# A helical minibinder against a DUF3168 domain-containing protein

A tryptophan stood out on the β sheet of this target, a DUF3168 domain-containing protein from Sphingomonadales. Its broad indole ring lay between a proline-bearing loop and a stretch rich in charged side chains.

Target sequence: MSAMALQAALVTALSARLGTMVSGIFDGPPVRAAFPYVSIGGWASGDWSHKTGRGREHRLAVTIWDDGGRPGRLHGLMAEAEAAIEGIGEIAGAELASIAFVRSRIIRDADGPWAGIIEYRVRVAG

Starting binder, a minibinder of 67 residues: MFDLSEAIARLEARMRAAGGEKARRRYLAFEAVLQRLYEEGASEEDYRRAYEEAEREFEEALRRRRQ

Computed backbone of the complex, before any changes:
């Protein structure tokens, strides 16, 4: 299905660009990982059909987790992740129609780690 | 205004704090709810309710471990 192929493309692209900068790129949150790491989550998929054909829409968030007192490293990692995701040109078994950046932000939960949240909406024609 | 992506990150933090595979399965159950809500064209309030319910479940699990 296009979700599985999209997930594989995301991991490949993120690994190629961030693989030496993070401890791992995970499908959903890992039980345990060293900072910084990347989590791909919040998946939801639905029908995206239009006049010229059938398609699927995938909503997802790529979240980069980091520690420390400042989110400085996180800004760089988020830029690399955005470049990696937006550079995806194809996914297996489906026609990539669009990869749309929705928004990003950095949050911190209390005195915990920093989370850099990047939202995407991906449309695939079939 | 409800921010779904921030809610997801906060639940991920809750999962990490609780630890273990059971906590991860609880988080993944929440993602399944999100898929259903998306398919239904659910309202912002429905998403908020699902998040609050998931938060409550994590809090209950943490409380039971302390006891």
């Amino acid at each position: 299905m296009s979700a599985m192929a999209l997930q594989a493309a995301l991991v490949t692209a993120l690994s190629a660009r961030l693989g030496t900068m993070v401890s791992g790129i995970f499908d959903g949150p890992p039980v345990r990982a060293a900072f910084p790491y990347v989590s791909i989550g919040g998946w939801a998929s639905g029908d995206w059909s239009h006049k010229t054909g059938r398609g699927r829409e995938h909503r997802l968030a790529v979240t980069i987790w980091d520690d420390g007192g400042r989110p400085g490293r996180l800004h760089g990692l988020m830029a690399e992740a955005e470049a990696a995701i937006e550079g995806i040109g194809e996914i297996a078994g489906a026609e990539l129609a669009s990869i749309a950046f929705v928004r990003s932000r950095i949050i911190r939960d209390a005195d915990g780690p920093w989370a850099g949240i990047i939202e995407y909406r991906v449309r695939v024609a079939g | 205004m409800f921010d779904l992506s921030e809610a997801i990150a906060r639940l991920e933090a809750r999962m990490r704090a609780a630890g273990g595979e059971k906590a991860r399965r609880r988080y993944l159950a929440f993602e399944a709810v999100l898929q259903r809500l998306y398919e239904e064209g659910a309202s912002e309030e429905d998403y908020r309710r699902a998040y609050e319910e998931a938060e409550r479940e994590f809090e209950e699990a943490l409380r039971r471990r302390r006891q």

All structures and outcomes described here came from computational prediction, and none was measured in an assay.

The binder's first helix crossed the tryptophan, target Trp65, while its second ran past target Pro29 and Ala44. Each design was made from the best design so far and compared with it.

## Glu12Gln and Gln35Lys

The pair Glu12Gln and Gln35Lys merited attention because it improved predicted binding. In the first helix, Gln12 still packed against target Pro29 and Trp65, although the glutamate's hydrogen bonds to target Ser39 and Trp65 were gone. In the second, Lys35 gave up a hydrogen bond to the backbone of target Ser45, while binder Arg16 gained one to the backbone of target Ala33. A neutral amide may have been easier to bury than a carboxylate, but neither replacement was tested alone. Both were carried forward.

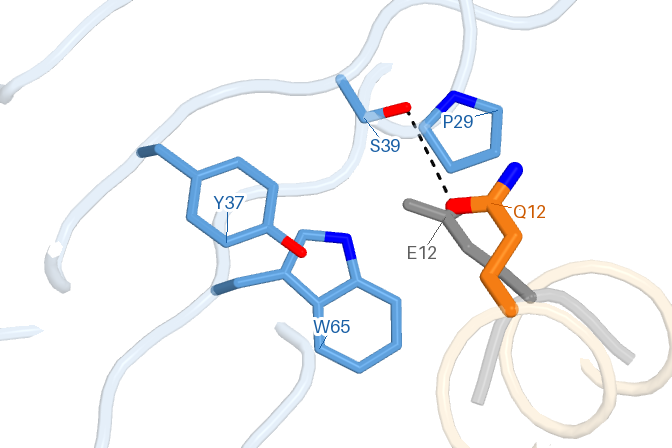
Glu12Gln beside target Pro29, Tyr37, Ser39 and Trp65, with the old side chain gray, the new one orange and the target's residues blue. Only one of the repeated predictions is pictured each time, with dashes for its possible hydrogen bonds; only those that persist from model to model count as bonds in the text.

## Glu44Tyr

Predicted affinity after Glu44Tyr stood far below that of the best design so far. Glu44, in the third helix, had made no steady contact with the target, and the variant could not be placed reliably. The contacts offered no explanation, and the glutamate stayed.

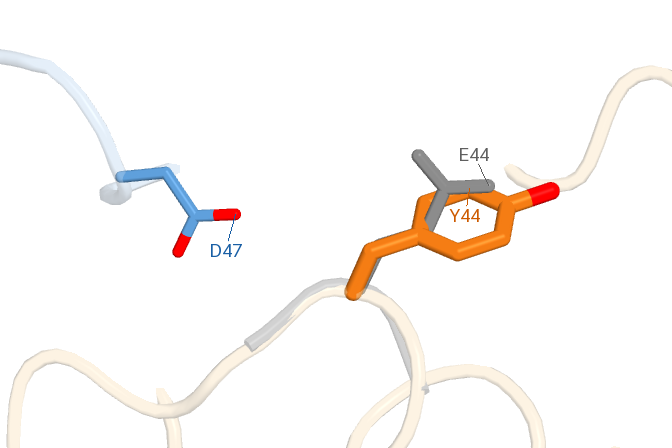
Glu44Tyr near target Asp47, with the variant laid onto the earlier design's pose.

## Ala13Gly

What Ala13Gly produced in the model was essentially unaltered binding. The alanine had rested on target Trp65, which the glycine only grazed. Binder Ala9 also lost that ring, but Gln12 gained a hydrogen bond to it and Glu6 a salt bridge to target Arg105, perhaps in compensation. Alanine was retained.

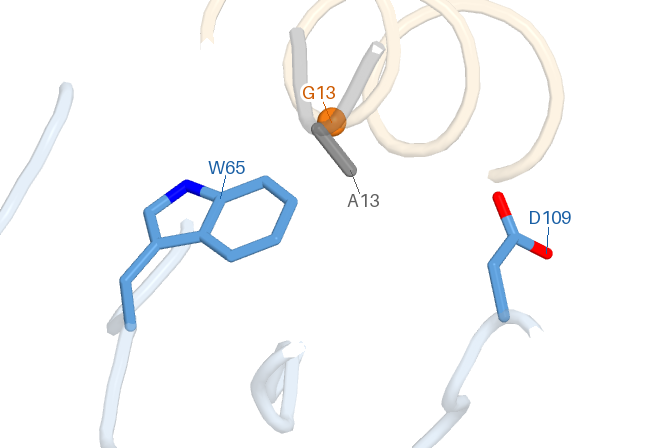
Ala13Gly with target Trp65 and Asp109.

## Gln12Leu and Glu21Ile

Applied together, Gln12Leu and Glu21Ile were predicted to be highly detrimental to binding. Gln12 had lain against target Pro29 and Trp65, whereas Glu21, in the second helix, had merely brushed target Val31. No dependable pose emerged. Leucine could not offer hydrogen bonds near target Ser39, a possible cost, but the two effects were inseparable and both replacements were dropped.

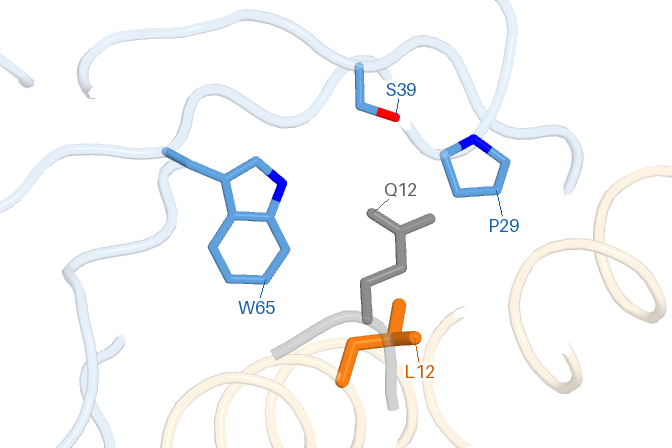
Gln12Leu among target Pro29, Ser39 and Trp65.

## Tyr38His and Ala42Leu

The form carrying Tyr38His and Ala42Leu was predicted to grip the target less tightly. Tyr38, in the second helix, had covered target Ser45 and Gly46, while the smaller histidine made only glancing contact with target Trp43. Loop position 42 had no steady partner before or after. Lost packing was a plausible cause, and neither change was kept.

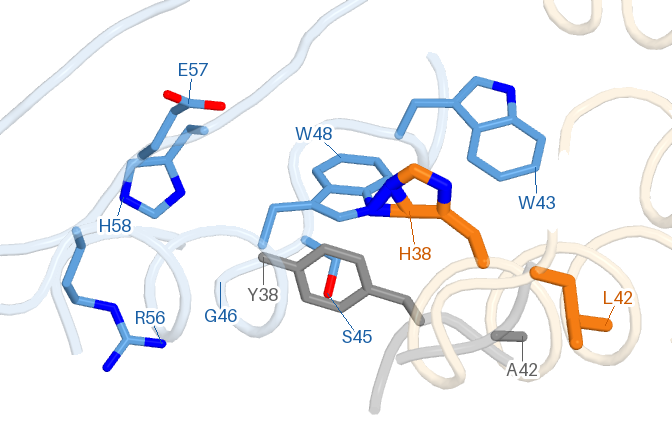
Tyr38His and Ala42Leu with target Trp43, Ser45, Gly46, Trp48, Arg56, Glu57 and His58.

## Glu6Asp and Gln12Met

After Glu6Asp and Gln12Met, the computed affinity was much lower, and the pair was discarded. Glu6 had packed on target Ile107, and Gln12 on target Pro29 and Trp65. Aspartate is shorter and less favorable in a helix, and methionine lacks the amide, but without a trustworthy pose these remained only possible causes.

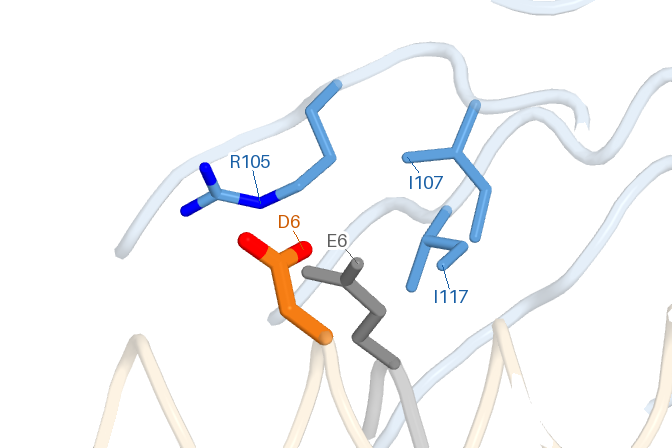
Glu6Asp near target Arg105, Ile107 and Ile117.

## Tyr38Met

Tyr38Met merited attention because it left predicted binding about where it was. The methionine packed on target Ala44 instead of Ser45 and Gly46, suggesting that a flexible nonpolar chain could stand in for the ring. Tyrosine nevertheless remained.

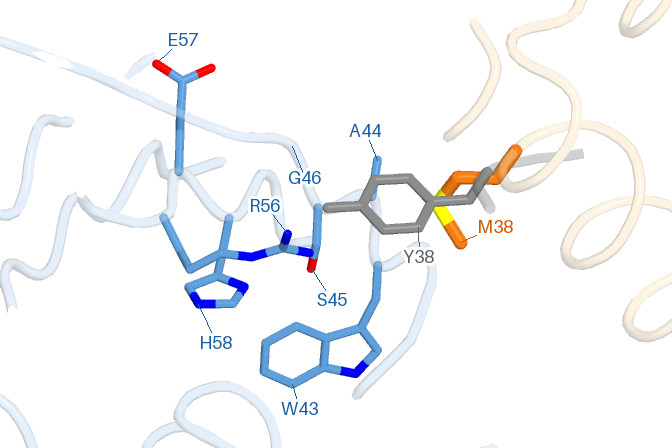
Tyr38Met with target Trp43, Ala44, Ser45, Gly46, Arg56, Glu57 and His58.

## Ile8Leu

Modelled affinity after Ile8Leu stood above that of the best design so far. Ile8 had no steady contact in that design, whereas leucine just reached target Gly42, and binder Glu6 gained a salt bridge to target Arg105. Leucine, unbranched at its β carbon, suits a helix better and may have helped seat the first one. It was carried forward.

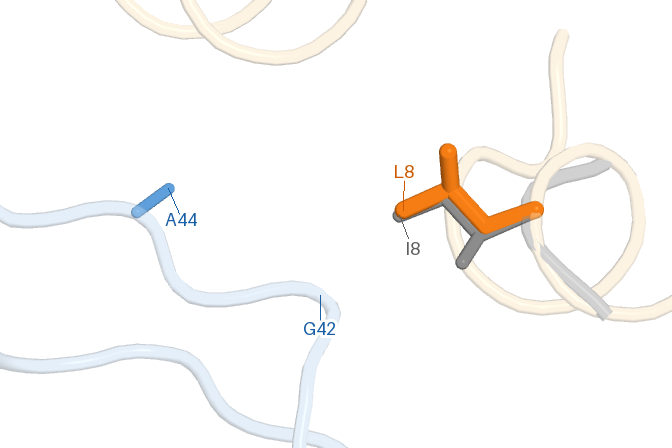
Ile8Leu beside target Gly42 and Ala44.

## Ala9Phe and Gln12Met

What Ala9Phe and Gln12Met produced was weaker predicted binding. Ala9 had fitted against target Trp65 and Ile117, and the phenylalanine spread further, onto Ile107, Arg108, Asp109 and Ala115. Met12 kept its packing but lost a hydrogen bond that Gln12 had made to target Ser39 in the preceding best design. Binder Arg10 stopped packing on target Ile107 and Asp109, so the ring may have displaced useful contacts. The pair was set aside.

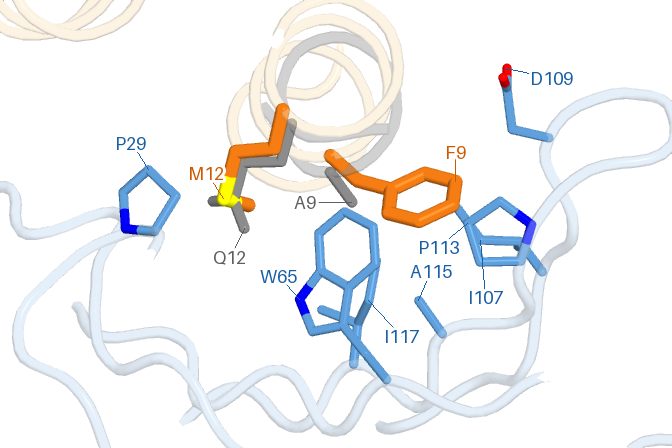
Ala9Phe and Gln12Met with target Pro29, Trp65, Ile107, Asp109, Pro113, Ala115 and Ile117.

## Arg65Ala

Applied to the binder's third helix, Arg65Ala was predicted to be neutral for binding. Neither side chain engaged the target steadily, which fitted the result, and the arginine stayed.

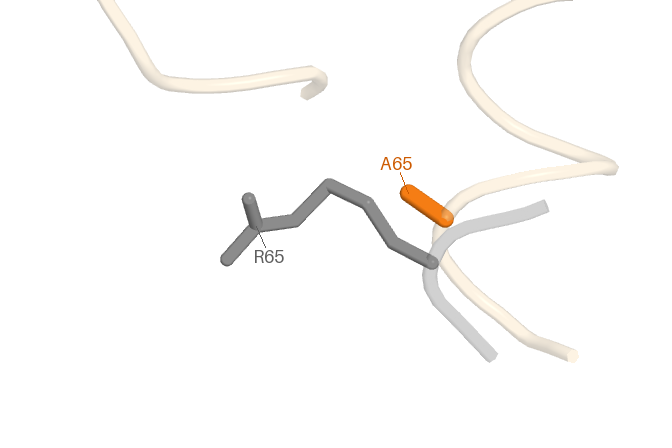
Arg65Ala, with no target residue close enough to be drawn.

## Glu6Leu

The Glu6Leu form was expected to grip the target about as tightly. Leucine surrendered the salt bridge to target Arg105 but still packed on Ile107, while binder Ser5 gained a hydrogen bond to target Glu119. The charge at position 6 thus appeared dispensable, though the replacement was not adopted.

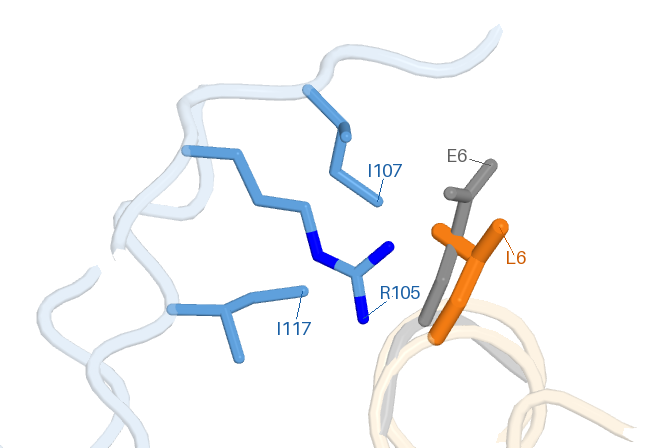
Glu6Leu near target Arg105, Ile107 and Ile117.

## Gln12Asn and Arg14Lys

After Gln12Asn and Arg14Lys, predicted affinity was far lower. The shorter Asn12 still met target Trp65 but lost Pro29 and the hydrogen bond to Ser39. Lys14, also in the first helix, preserved the salt bridge to target Asp109 without the arginine's packing. Either loss could have mattered, and neither replacement was kept.

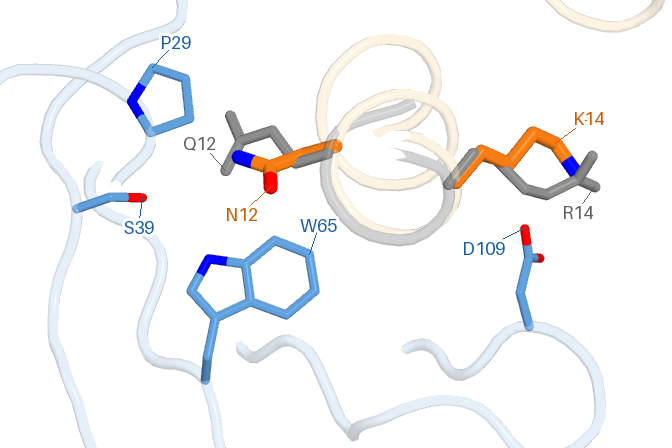
Gln12Asn and Arg14Lys with target Pro29, Ser39, Trp65 and Asp109.

## Ser5Ala and Phe58Leu

The pair Ser5Ala and Phe58Leu merited attention because it strengthened computed binding. Ala5 packed on target Glu119 as the serine had, and position 58, in the third helix, had no steady target contact in either form. The contacts did not explain the gain, although alanine's preference for helices or altered packing within the binder might have contributed. Both were carried forward.

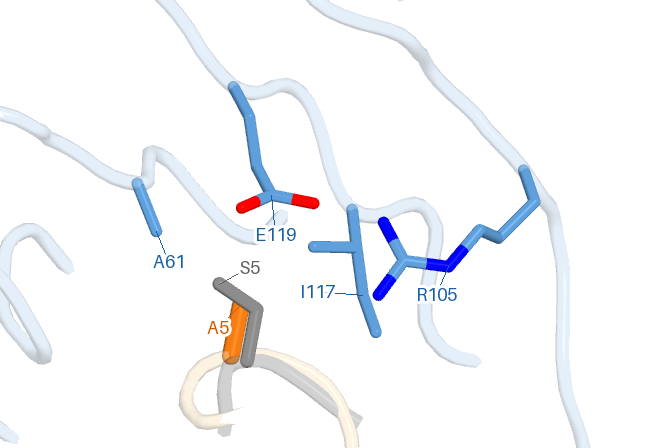
Ser5Ala with target Ala61, Arg105, Ile117 and Glu119.

## Leu34Ile and Tyr38Ser

Expected affinity after Leu34Ile and Tyr38Ser stood below that of the best design so far. Ile34, in the second helix, brushed target Trp43, where leucine had made no steady contact. Ser38 still met target Ala44 but exchanged the hydrogen bond Tyr38 now made to target Arg59 for one to the Ser45 backbone. Binder Glu39 lost its hold on target Ala44 and Ser45, so this edge may have loosened. Both replacements were dropped.

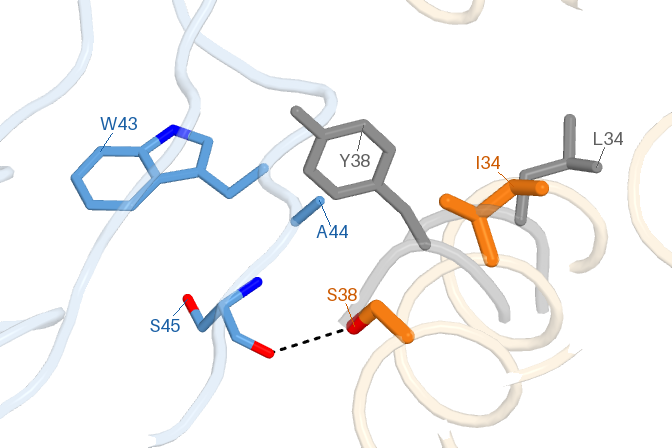
Tyr38Ser and Leu34Ile near target Trp43, Ala44 and Ser45, with the old binder laid onto the new pose.

## Gln12Met and Arg16His

What Gln12Met and Arg16His produced was much weaker modelled binding. Met12 added target Tyr37 to its packing partners. Further along the first helix, His16 abandoned the arginine's contacts with target Phe35 and the Ala33 backbone for Tyr37, Trp65 and Pro113. Binder Glu6 and Ala9 lost packing on target Ile107 and Trp65 respectively, suggesting a shifted helix. The pair was not retained.

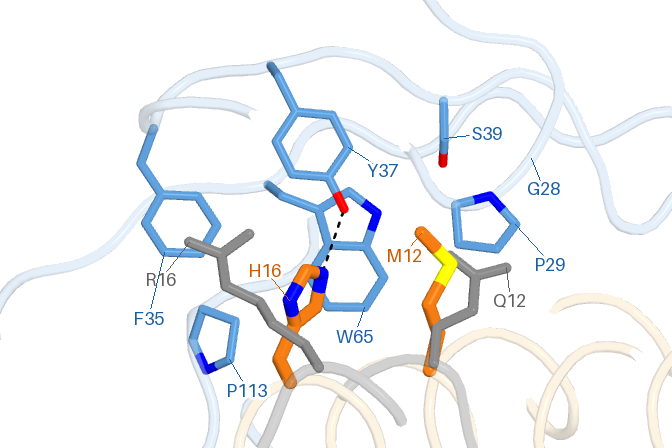
Gln12Met and Arg16His with target Gly28, Pro29, Phe35, Tyr37, Ser39, Trp65 and Pro113.

## Arg14Tyr and Tyr38Trp

Applied together, Arg14Tyr and Tyr38Trp were predicted to be strongly detrimental to binding. The uncharged Tyr14 could not keep the salt bridge to target Asp109 and scarcely reached it. Trp38 packed on target Ala44 but lost the hydrogen bond to Arg59. Losing polar links at separate parts of the site probably contributed, and both changes were discarded.

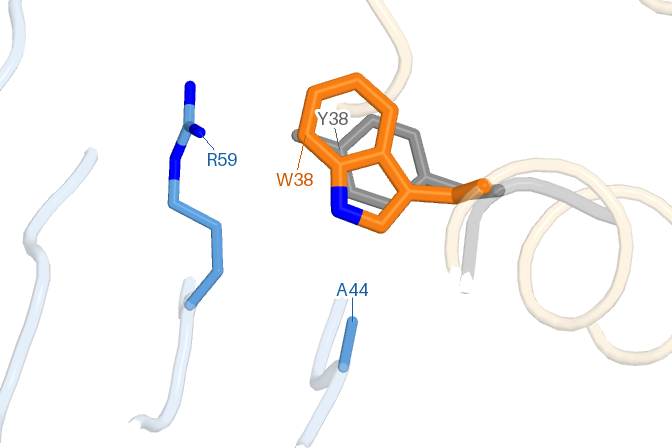
Tyr38Trp beside target Ala44 and Arg59.

## Ala9Trp and Ala13Trp

The form bearing Ala9Trp and Ala13Trp was predicted to grip the target far less tightly. Both alanines had lain against target Trp65. The indoles kept that partner and spread toward target Asp109, but position 9 lost target Ile117, and binder Arg10 lost its packing on target Ile107 and Asp109. As with phenylalanine at position 9, bulk seemed to crowd the fit, and the alanines stayed.

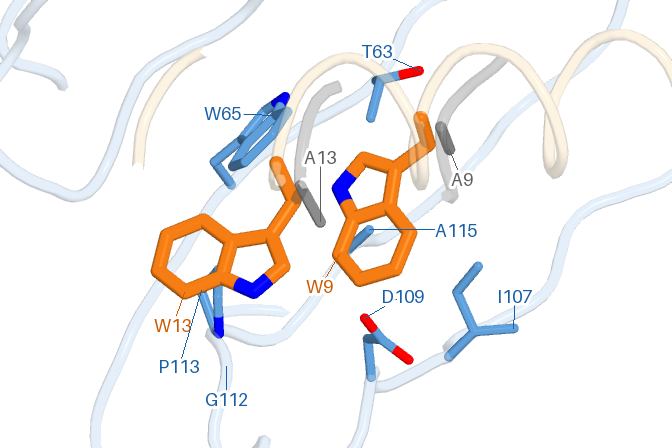
Ala9Trp and Ala13Trp with target Thr63, Trp65, Ile107, Asp109, Gly112, Pro113 and Ala115.

## Leu34Ile

After Leu34Ile alone, the computed affinity was lower. Neither side chain contacted the target steadily, yet binder Tyr38 lost its hydrogen bond to target Arg59. The β branch may have disturbed the second helix, which could also account for some of the earlier loss alongside Tyr38Ser. Leucine was retained.

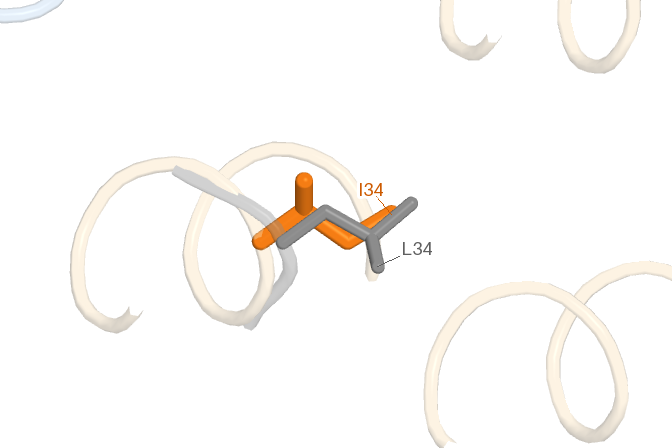
Leu34Ile, with no target residue close enough to be drawn.

## The final design and what the target favored

The best design combined Ser5Ala, Ile8Leu, Glu12Gln, Gln35Lys and Phe58Leu. It had a confidently modelled interface and was predicted to bind far better than the starting binder.

Final sequence: MFDLAEALARLQARMRAAGGEKARRRYLAFEAVLKRLYEEGASEEDYRRAYEEAERELEEALRRRRQ

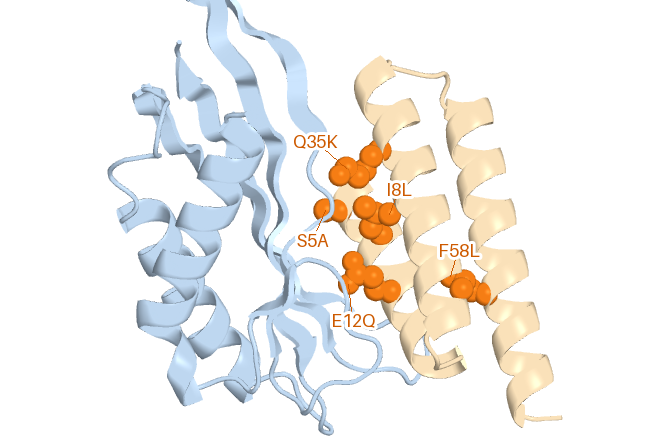
The whole final complex, with the target pale blue, the binder pale orange and the side chains that differ from the start as orange spheres.

The predictions favored a first helix lying close across target Trp65, with small residues at binder positions 9 and 13 and glutamine at 12 reaching target Pro29. Every design that replaced this glutamine fared worse, although each carried a second change. Charged partners flanked this center: binder Asp3, never varied, and Glu6 faced the target's arginines at 103 and 105, while binder Arg10 and Arg14 paired with target Asp109. Binder Arg16 reached the target's Ala33 backbone. Position 6 also accepted leucine, which preserved packing on target Ile107.

Near target Ala44, the models favored tyrosine or methionine at binder position 38. They preferred leucine to isoleucine at 8 and 34, and supported Ala5 with Leu58, and Lys35 with Gln12, only as pairs. They argued against tyrosine at binder position 44, against combinations that removed Arg14 or Arg16, and against large aromatic side chains over target Trp65, where broader contact came with weaker predicted binding.